# Side-chain swaps in an antibody Fv against a *Rhizoctonia solani* cyanovirin-N domain

The starting design was an antibody Fv modelled across several strands and loops of a cyanovirin-N domain-containing protein from *Rhizoctonia solani*. All structures and binding outcomes here were computed, not measured.

Target sequence: MRFTTIVTLSFITAAFGAPFAKRQEQLNGNVLFCTERDFAGVCARTPPTDGGCKGLNDIFNRNISSFQIEPEGAFVCVLWSDANCQGSNPGGWIRASIADLSVINFENTASSYQCKSA

Starting design: VH: QVQLVQSGAEVKKPGASVKVSCKASGYTFTTHYMHWVRQAPGQGLEWIGYIRPRRGVGYYNQKFKNRVTMTRDTSTSTAYMELSRLRSEDTAVYYCARLLLGNYQAEDPEDIWGQGTTLTVSS VL: DIQMTQSPSSLSASVGDRVTITCKASQSLSEYGVDFLNWYQQKPGKAPKLLIYAADNLESGVPSRFSGSGSGTDFTLTISPVQAEDFATYYCQQAYSSPLTFGAGTKLELK

In silico complex, binder last:
Amino acid sequence: MRFTTIVTLSFITAAFGAPFAKRQEQLNGNVLFCTERDFAGVCARTPPTDGGCKGLNDIFNRNISSFQIEPEGAFVCVLWSDANCQGSNPGGWIRASIADLSVINFENTASSYQCKSA
Amino acid sequence: QVQLVQSGAEVKKPGASVKVSCKASGYTFTTHYMHWVRQAPGQGLEWIGYIRPRRGVGYYNQKFKNRVTMTRDTSTSTAYMELSRLRSEDTAVYYCARLLLGNYQAEDPEDIWGQGTTLTVSS
Amino acid sequence: DIQMTQSPSSLSASVGDRVTITCKASQSLSEYGVDFLNWYQQKPGKAPKLLIYAADNLESGVPSRFSGSGSGTDFTLTISPVQAEDFATYYCQQAYSSPLTFGAGTKLELK
Repeated sequence: MRFTTIVTLSFITAAFGAPFAKRQEQLNGNVLFCTERDFAGVCARTPPTDGGCKGLNDIFNRNISSFQIEPEGAFVCVLWSDANCQGSNPGGWIRASIADLSVINFENTASSYQCKSA
Repeated sequence: QVQLVQSGAEVKKPGASVKVSCKASGYTFTTHYMHWVRQAPGQGLEWIGYIRPRRGVGYYNQKFKNRVTMTRDTSTSTAYMELSRLRSEDTAVYYCARLLLGNYQAEDPEDIWGQGTTLTVSS
Repeated sequence: DIQMTQSPSSLSASVGDRVTITCKASQSLSEYGVDFLNWYQQKPGKAPKLLIYAADNLESGVPSRFSGSGSGTDFTLTISPVQAEDFATYYCQQAYSSPLTFGAGTKLELK
């Protein structure tokens, strides 16, 4: 029903002879997320895709305590409590570094994140 | 200067317990995991577990889960590892360590190891 | 548990040689474009020392003659040129999942 609208006008895969689905582009810059406050513990630094939802895996799922956009203001991100960018979020788009996610009541809570151009 | 200084060598009989200390200095003790790794004579490295010092919660290799307890004292910046029901195969050097896990280095250097504590378990 | 298989178990080299040590993981260590694989050097009676983190990043103070490469399950530590102080045992270690596991080690000996 609503799926057919998505299939007919936009495409992630080629359908009616349409061109290859556009790859999600990496944003310029990185997110940094860590399992402890103040960017300690286990960390990953990685460029996000524009608009793409990224799940947090076994190491990081419901286990991150700090989150940073590098450089500050390069893009914005939102953390989600459930997989596939669903559930609750801490009330908006993150634009800078948060060394202690407990200050927004999201320490050890995120299961996914997504970022977009500011 | 960042340091991890461990307690001295121990000699124990089978069935006893040992508690090794690791005093941290030169960094904020509560913001970094403290890992414990052992090495039997002539053998490789074996990870025992870690403690998250802020909350005092330990995470253990399943091999040791029923025999190991990790604790800390935040007022003295000291981590502890206690191993119970000792066996001769527990004879090893025991290290505490601040490990770099992932692709980001918060400190320079991030990777810091204690000097090791030798445990000998013999009848 | 992720098994880490190092080879060779030992090798002999002369000062000035190029040596390679390999490490194979029983499953991929890659996520987020990061390979969660470390290399350590250990000399007798001493604690291990981190050389390489996340497969190819030099730890602070480690000479550029050490380099890491590989991705996924297959990783290589290269020492070129070998120096007198490099005769030691080398361990790979995965940081992808608990329990953290090490390879069995590779002893580099003077020829």

Numbering is sequential along each chain. Binder residues carry the prefix VH or VL, and unprefixed residues belong to the target.

At one end of the site, VH Y33 and VH R52 hydrogen-bonded to T35, while VH R52 and VH R54 formed salt bridges with E36 and E107, respectively. In the middle, VH L101 rested on V42, VH N103 paired backbone to backbone with strand residue C43, and VH Y104 lay against L32, C43 and R45. At the other end, VL Y32 nestled among F33, T46, K54, N57 and F60, with VL F36 also on F60 and VL E31 salt-bridged to K54.

## 1. VH R52->E

This variant ranked lower than the starting design, which remained the current lead. The CDR-H2 arginine had paired with E36 and hydrogen-bonded to N63 and the T35 backbone. The glutamate variant could not be placed reliably, but an acid here would probably repel E36 and could not donate those bonds.

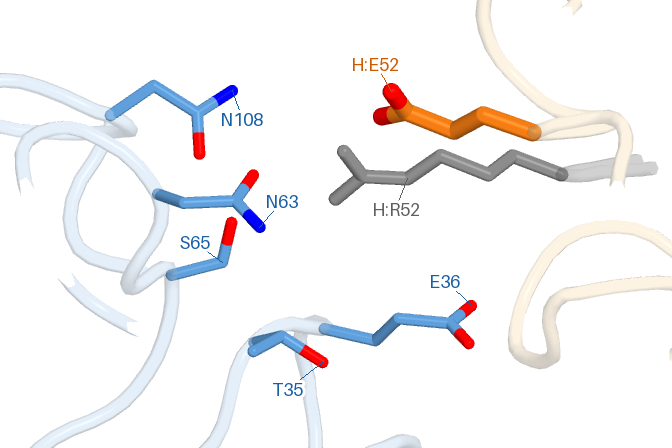
VH R52->E near target T35, E36 and N63, with the old side chain in gray, the new one in orange and target residues in blue. Here and below, any dashes link polar atoms that lie close in one sampled model; some don't hold up in repeat predictions, and the text doesn't count them.

## 2. VH T31->R + VH L101->M

The pair was expected to enhance affinity and became the current lead. In CDR-H1, threonine had only grazed the target loop, whereas arginine hydrogen-bonded to the D38 backbone, lay against A40 and made a main-chain bond with G41. In CDR-H3, the longer, flexible methionine kept leucine's contact with V42 and also reached hydrophobic I59. Nearby, VH Y33 shifted from E36 onto G41 and V42, and VH R55 gained a salt bridge with E36. Either swap, or both, could have driven the gain.

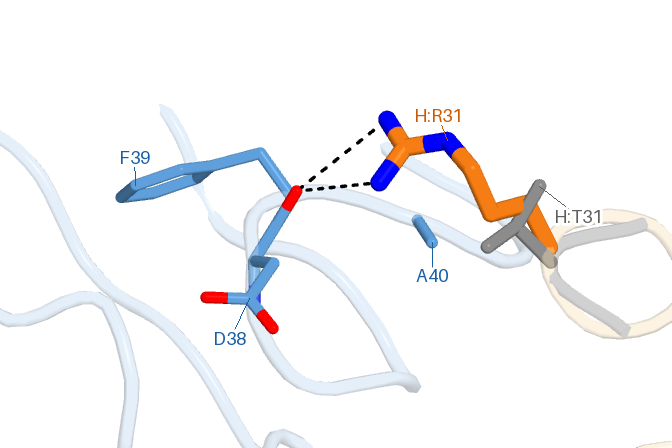
VH T31->R beside target D38, F39 and A40, with the old binder laid onto the new pose.

## 3. VH G102->I + VL E31->Y

These swaps were predicted to destabilize the complex severely and were dropped. In the current lead, VH G102 of CDR-H3 skimmed V42 and C43, while VL E31 of CDR-L1 now only brushed G55 and N57. No dependable structure emerged for the variant. A branched side chain in place of glycine may have crowded the target strand, although the tyrosine could also have contributed.

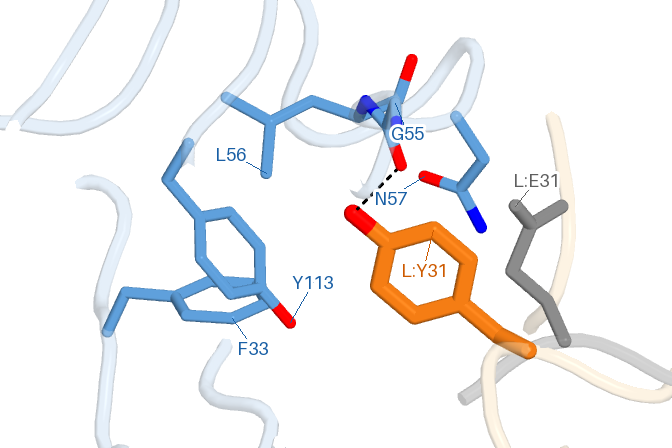
VL E31->Y near target G55, L56 and N57.

## 4. VH R55->T + VL A95->W

The result was expected to be a weaker binder than the current lead and was set aside. VH R55 in CDR-H2 had bonded to the T35 backbone and formed salt bridges with E36 and E107; the short, neutral threonine made no lasting contact. In CDR-L3, alanine had scarcely reached I59, and tryptophan settled on V42, while VH M101 lost I59. Lost charge pairing or crowding by the large ring could explain the decline.

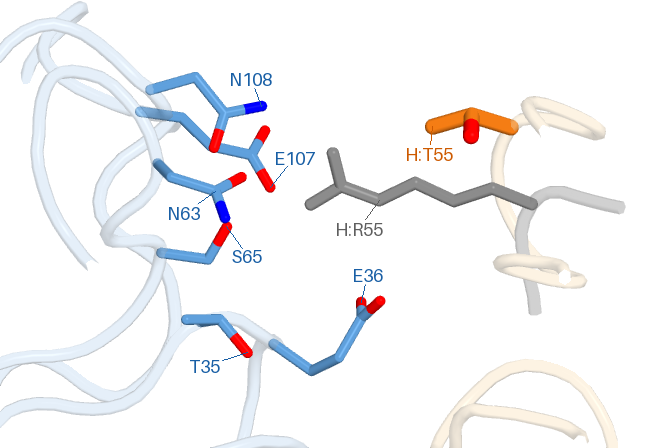
VH R55->T with target T35, E36 and E107.

## 5. VL E31->D

Shortening this acid was expected to help, and the swap was carried forward. Where glutamate had made only glancing contact with G55 and N57, aspartate formed a salt bridge with K54 and a hydrogen bond to N57. The shorter side chain apparently positioned the same charge better. Its neighbor VL Y32 gained A44 but gave up L56 and a backbone bond to T46.

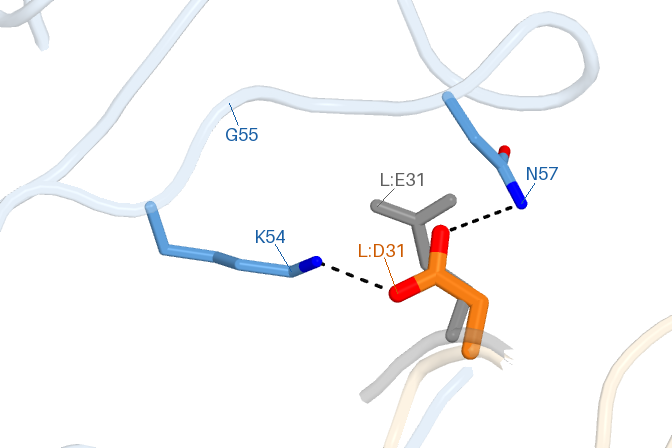
VL E31->D beside target K54, G55 and N57.

## 6. VH R31->P

Proline ranked far lower than the current lead and was not kept. The main-chain bond with G41 survived, but arginine's hydrogen bonds to the D38 and F39 backbone and its contact with A40 disappeared. Proline has no donor to offer those carbonyls, and its rigid ring may also have strained CDR-H1.

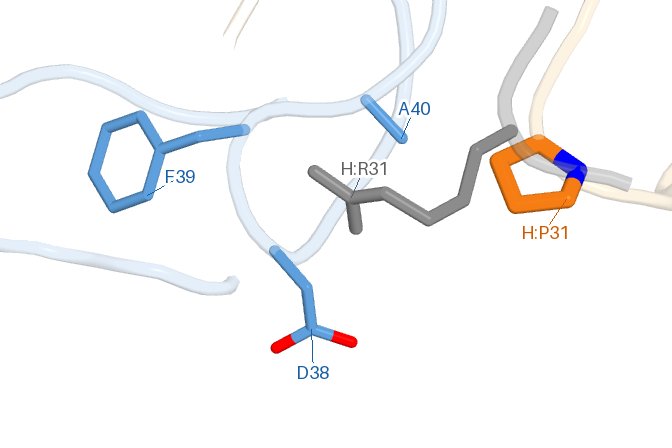
VH R31->P next to target D38, F39 and A40.

## 7. VH R54->D + VH G102->L

Together these were expected to reduce affinity sharply, so the current lead stood. VH R54 had leaned on E36 and bonded to the R37 backbone, and VH G102 had lightly touched V42 and C43. The variant's pose was too uncertain to interpret. Aspartate may have been repelled by E36, but the resemblance to variant 3 suggested little room for bulk at VH position 102. Neither variant changed the glycine alone.

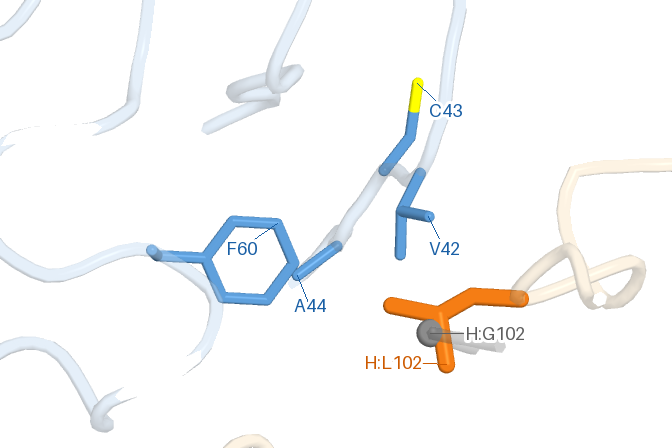
VH G102->L near target V42, C43, A44 and F60.

## 8. VH R52->S + VL Y32->N

This combination was expected to hurt and was discarded. Serine hydrogen-bonded to E36 but lacked arginine's salt bridge and its bonds to T35 and N63. In CDR-L1, asparagine found polar contacts with T46, G55 and Y113, yet gave up the tyrosine's broad coverage of F33, A44, K54, N57 and F60. VL D31 also lost its salt bridge with K54. The new hydrogen bonds seemingly could not replace the lost charge pairing and aromatic surface.

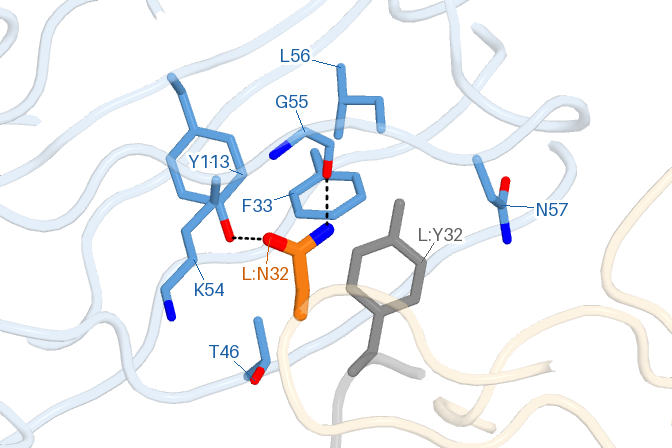
VL Y32->N among target F33, T46, G55, N57 and Y113.

## 9. VH R31->E + VH R54->W

The variant ranked lower, leaving the current lead in place. Glutamate retained the A40 and G41 contacts but could not donate hydrogen bonds to the D38 and F39 backbone. Tryptophan hardly engaged E36 and lost arginine's bond to R37. Removing positive charge beside a loop bearing E36 and D38 was probably unfavorable, though the swaps' effects could not be separated.

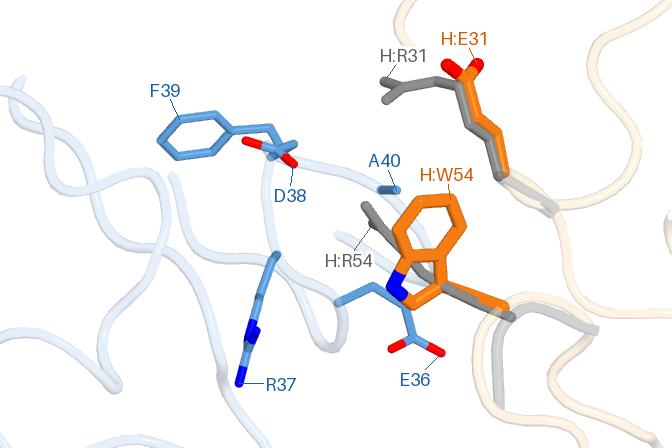
VH R31->E + VH R54->W along the target loop from E36 to A40.

## 10. VH R54->H

Predicted affinity was essentially unchanged, and the current lead kept its arginine. Histidine still rested against E36 but no longer bonded to the R37 backbone, while VL Y32 regained its backbone bond to T46. The R37 bond therefore appeared dispensable.

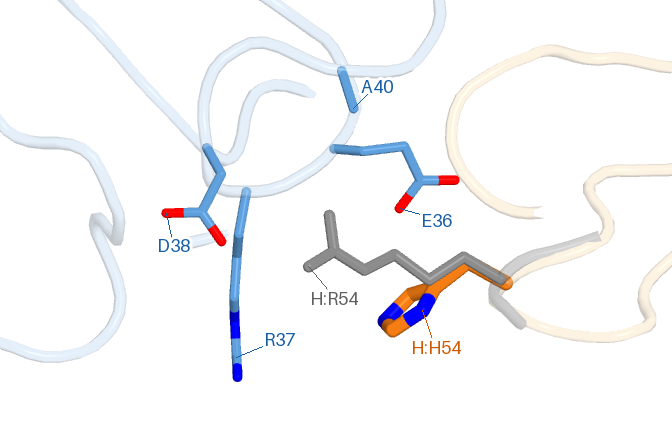
VH R54->H beside target E36, R37 and D38.

## 11. VH Y33->V + VL Y96->R

The pair was predicted to destabilize the complex and was not adopted. In CDR-H1, valine preserved the V42 contact but lost tyrosine's hydrogen bond to T35 and its contact with G41. VH R31 also let go of the D38 and F39 backbone. In CDR-L3, arginine stayed at the fringe of N57 and I59, as tyrosine had, and approached D58 without forming a salt bridge. Hydrogen bonds gained elsewhere evidently did not compensate.

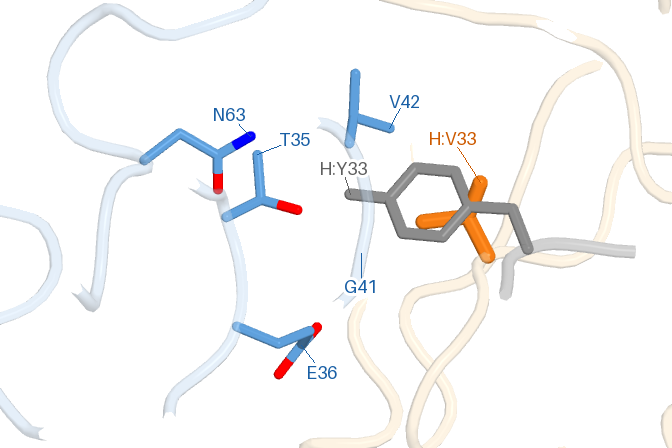
VH Y33->V with target T35, G41 and V42.

## 12. VH Y33->F

Removing just the hydroxyl was expected to reduce affinity, so tyrosine stayed. Phenylalanine lay against T35, E36 and V42 but could not hydrogen-bond to T35. VH R55 also lost its hold on T35 and E36, and VH R31 its bond to F39. The hydroxyl probably both anchored the ring and helped align neighboring contacts.

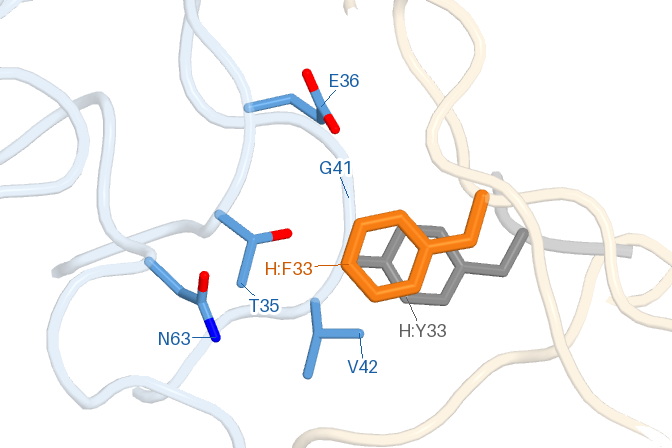
VH Y33->F near target T35, E36 and V42.

## 13. VH M101->P + VL S97->N

This variant was expected to be a much weaker binder and was rejected. Proline touched V42 but lacked methionine's reach to I59, and asparagine in CDR-L3, like serine, merely skirted D58. The bonds from VH R31 to F39 and from VL D31 to N57 also vanished. These modest losses did not fully explain so large a drop; proline may have distorted CDR-H3.

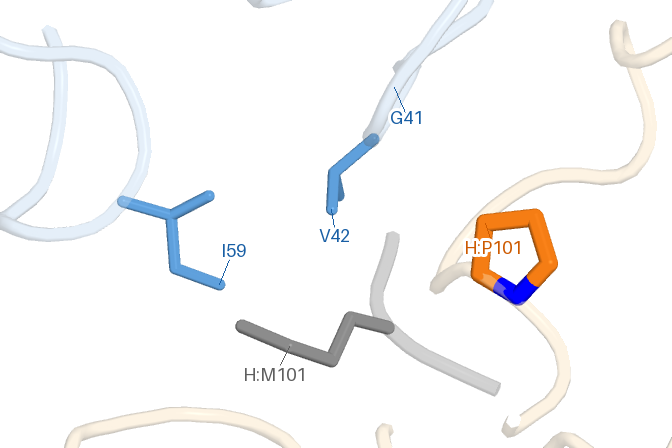
VH M101->P beside target G41, V42 and I59.

## 14. VH Y33->N

Asparagine ranked lower than the current lead's tyrosine, which was retained. It made only faint contact with V42 and none with T35 or G41. Taken with the valine and phenylalanine variants, this suggested that the position needed both the ring's reach and a polar tip.

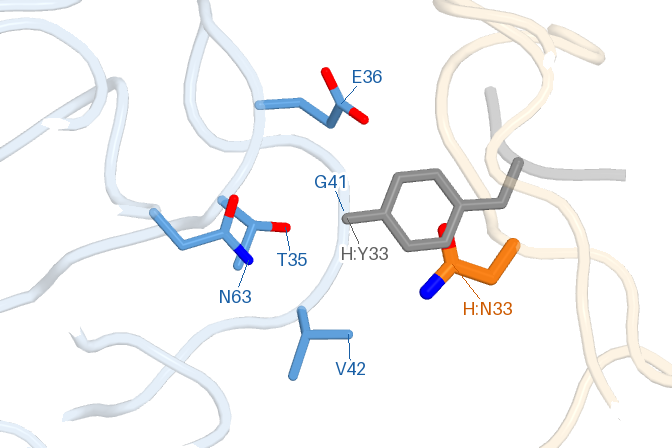
VH Y33->N next to target T35, G41 and V42.

## 15. VL D31->S + VL S98->R

These swaps were predicted to stabilize the complex greatly, and the variant became the current lead. VL S98 in CDR-L3 had made no persistent contact, whereas arginine formed a salt bridge and a backbone hydrogen bond with D58 and lay along I59. Serine at VL position 31 gave up aspartate's bonds to K54 and N57, and VH R55 lost its bonds to T35, E36 and S65. Meanwhile, VL Y32 recovered L56 and its T46 backbone bond, and VL F36 reached N57. The new arginine was the likelier source of the gain, but it was not tested alone.

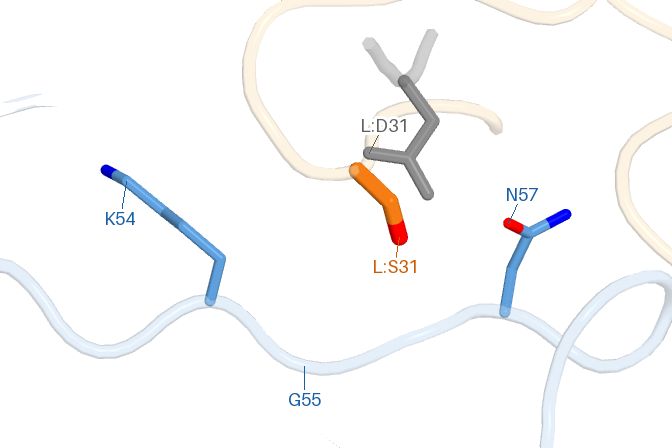
VL D31->S near target K54, G55 and N57.

## The resulting design

Variant 15 was the best overall, ranking far higher than the start with a confidently predicted interface. It carried VH T31->R + VH L101->M + VL E31->S + VL S98->R.

Final design: VH: QVQLVQSGAEVKKPGASVKVSCKASGYTFTRHYMHWVRQAPGQGLEWIGYIRPRRGVGYYNQKFKNRVTMTRDTSTSTAYMELSRLRSEDTAVYYCARLLMGNYQAEDPEDIWGQGTTLTVSS VL: DIQMTQSPSSLSASVGDRVTITCKASQSLSSYGVDFLNWYQQKPGKAPKLLIYAADNLESGVPSRFSGSGSGTDFTLTISPVQAEDFATYYCQQAYSRPLTFGAGTKLELK

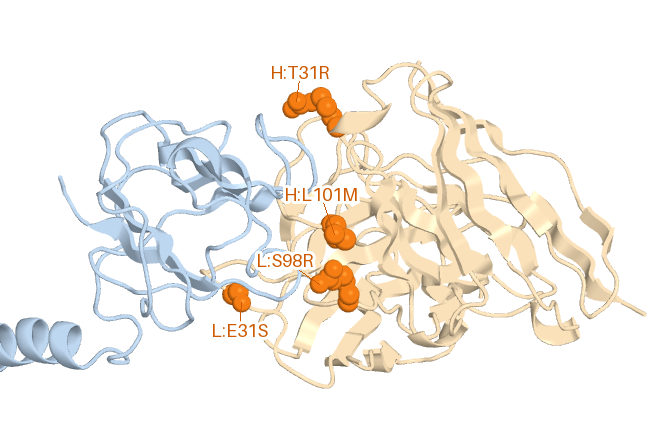
The whole final complex, with the target in pale blue, the binder in pale orange and side chains that differ from the start as orange spheres.

## What this target wants from a binder

The predictions favored arginines facing the target's acidic loops: VH R31 at the D38 and F39 backbone, VH R52 at E36, and probably VL R98 at D58. VH position 33 did best with tyrosine, its ring on G41 and V42 and its hydroxyl at T35. The best design also spanned V42 and I59 with flexible, hydrophobic VH M101 and covered the patch around F33 with aromatic VL Y32. VH N103 and VH Y104 held the central strand but were never varied.

Other positions looked more forgiving. VH position 54 accepted histidine, and although aspartate outranked glutamate at VL position 31, the best design managed with serine and no salt bridge there.

The predictions argued against acids facing the E36 to D38 loop, proline at VH position 31, and trimming VH Y33. On the evidence of paired swaps only, they also disfavored proline at VH position 101, bulk in place of VH G102, and loss of the VL Y32 ring.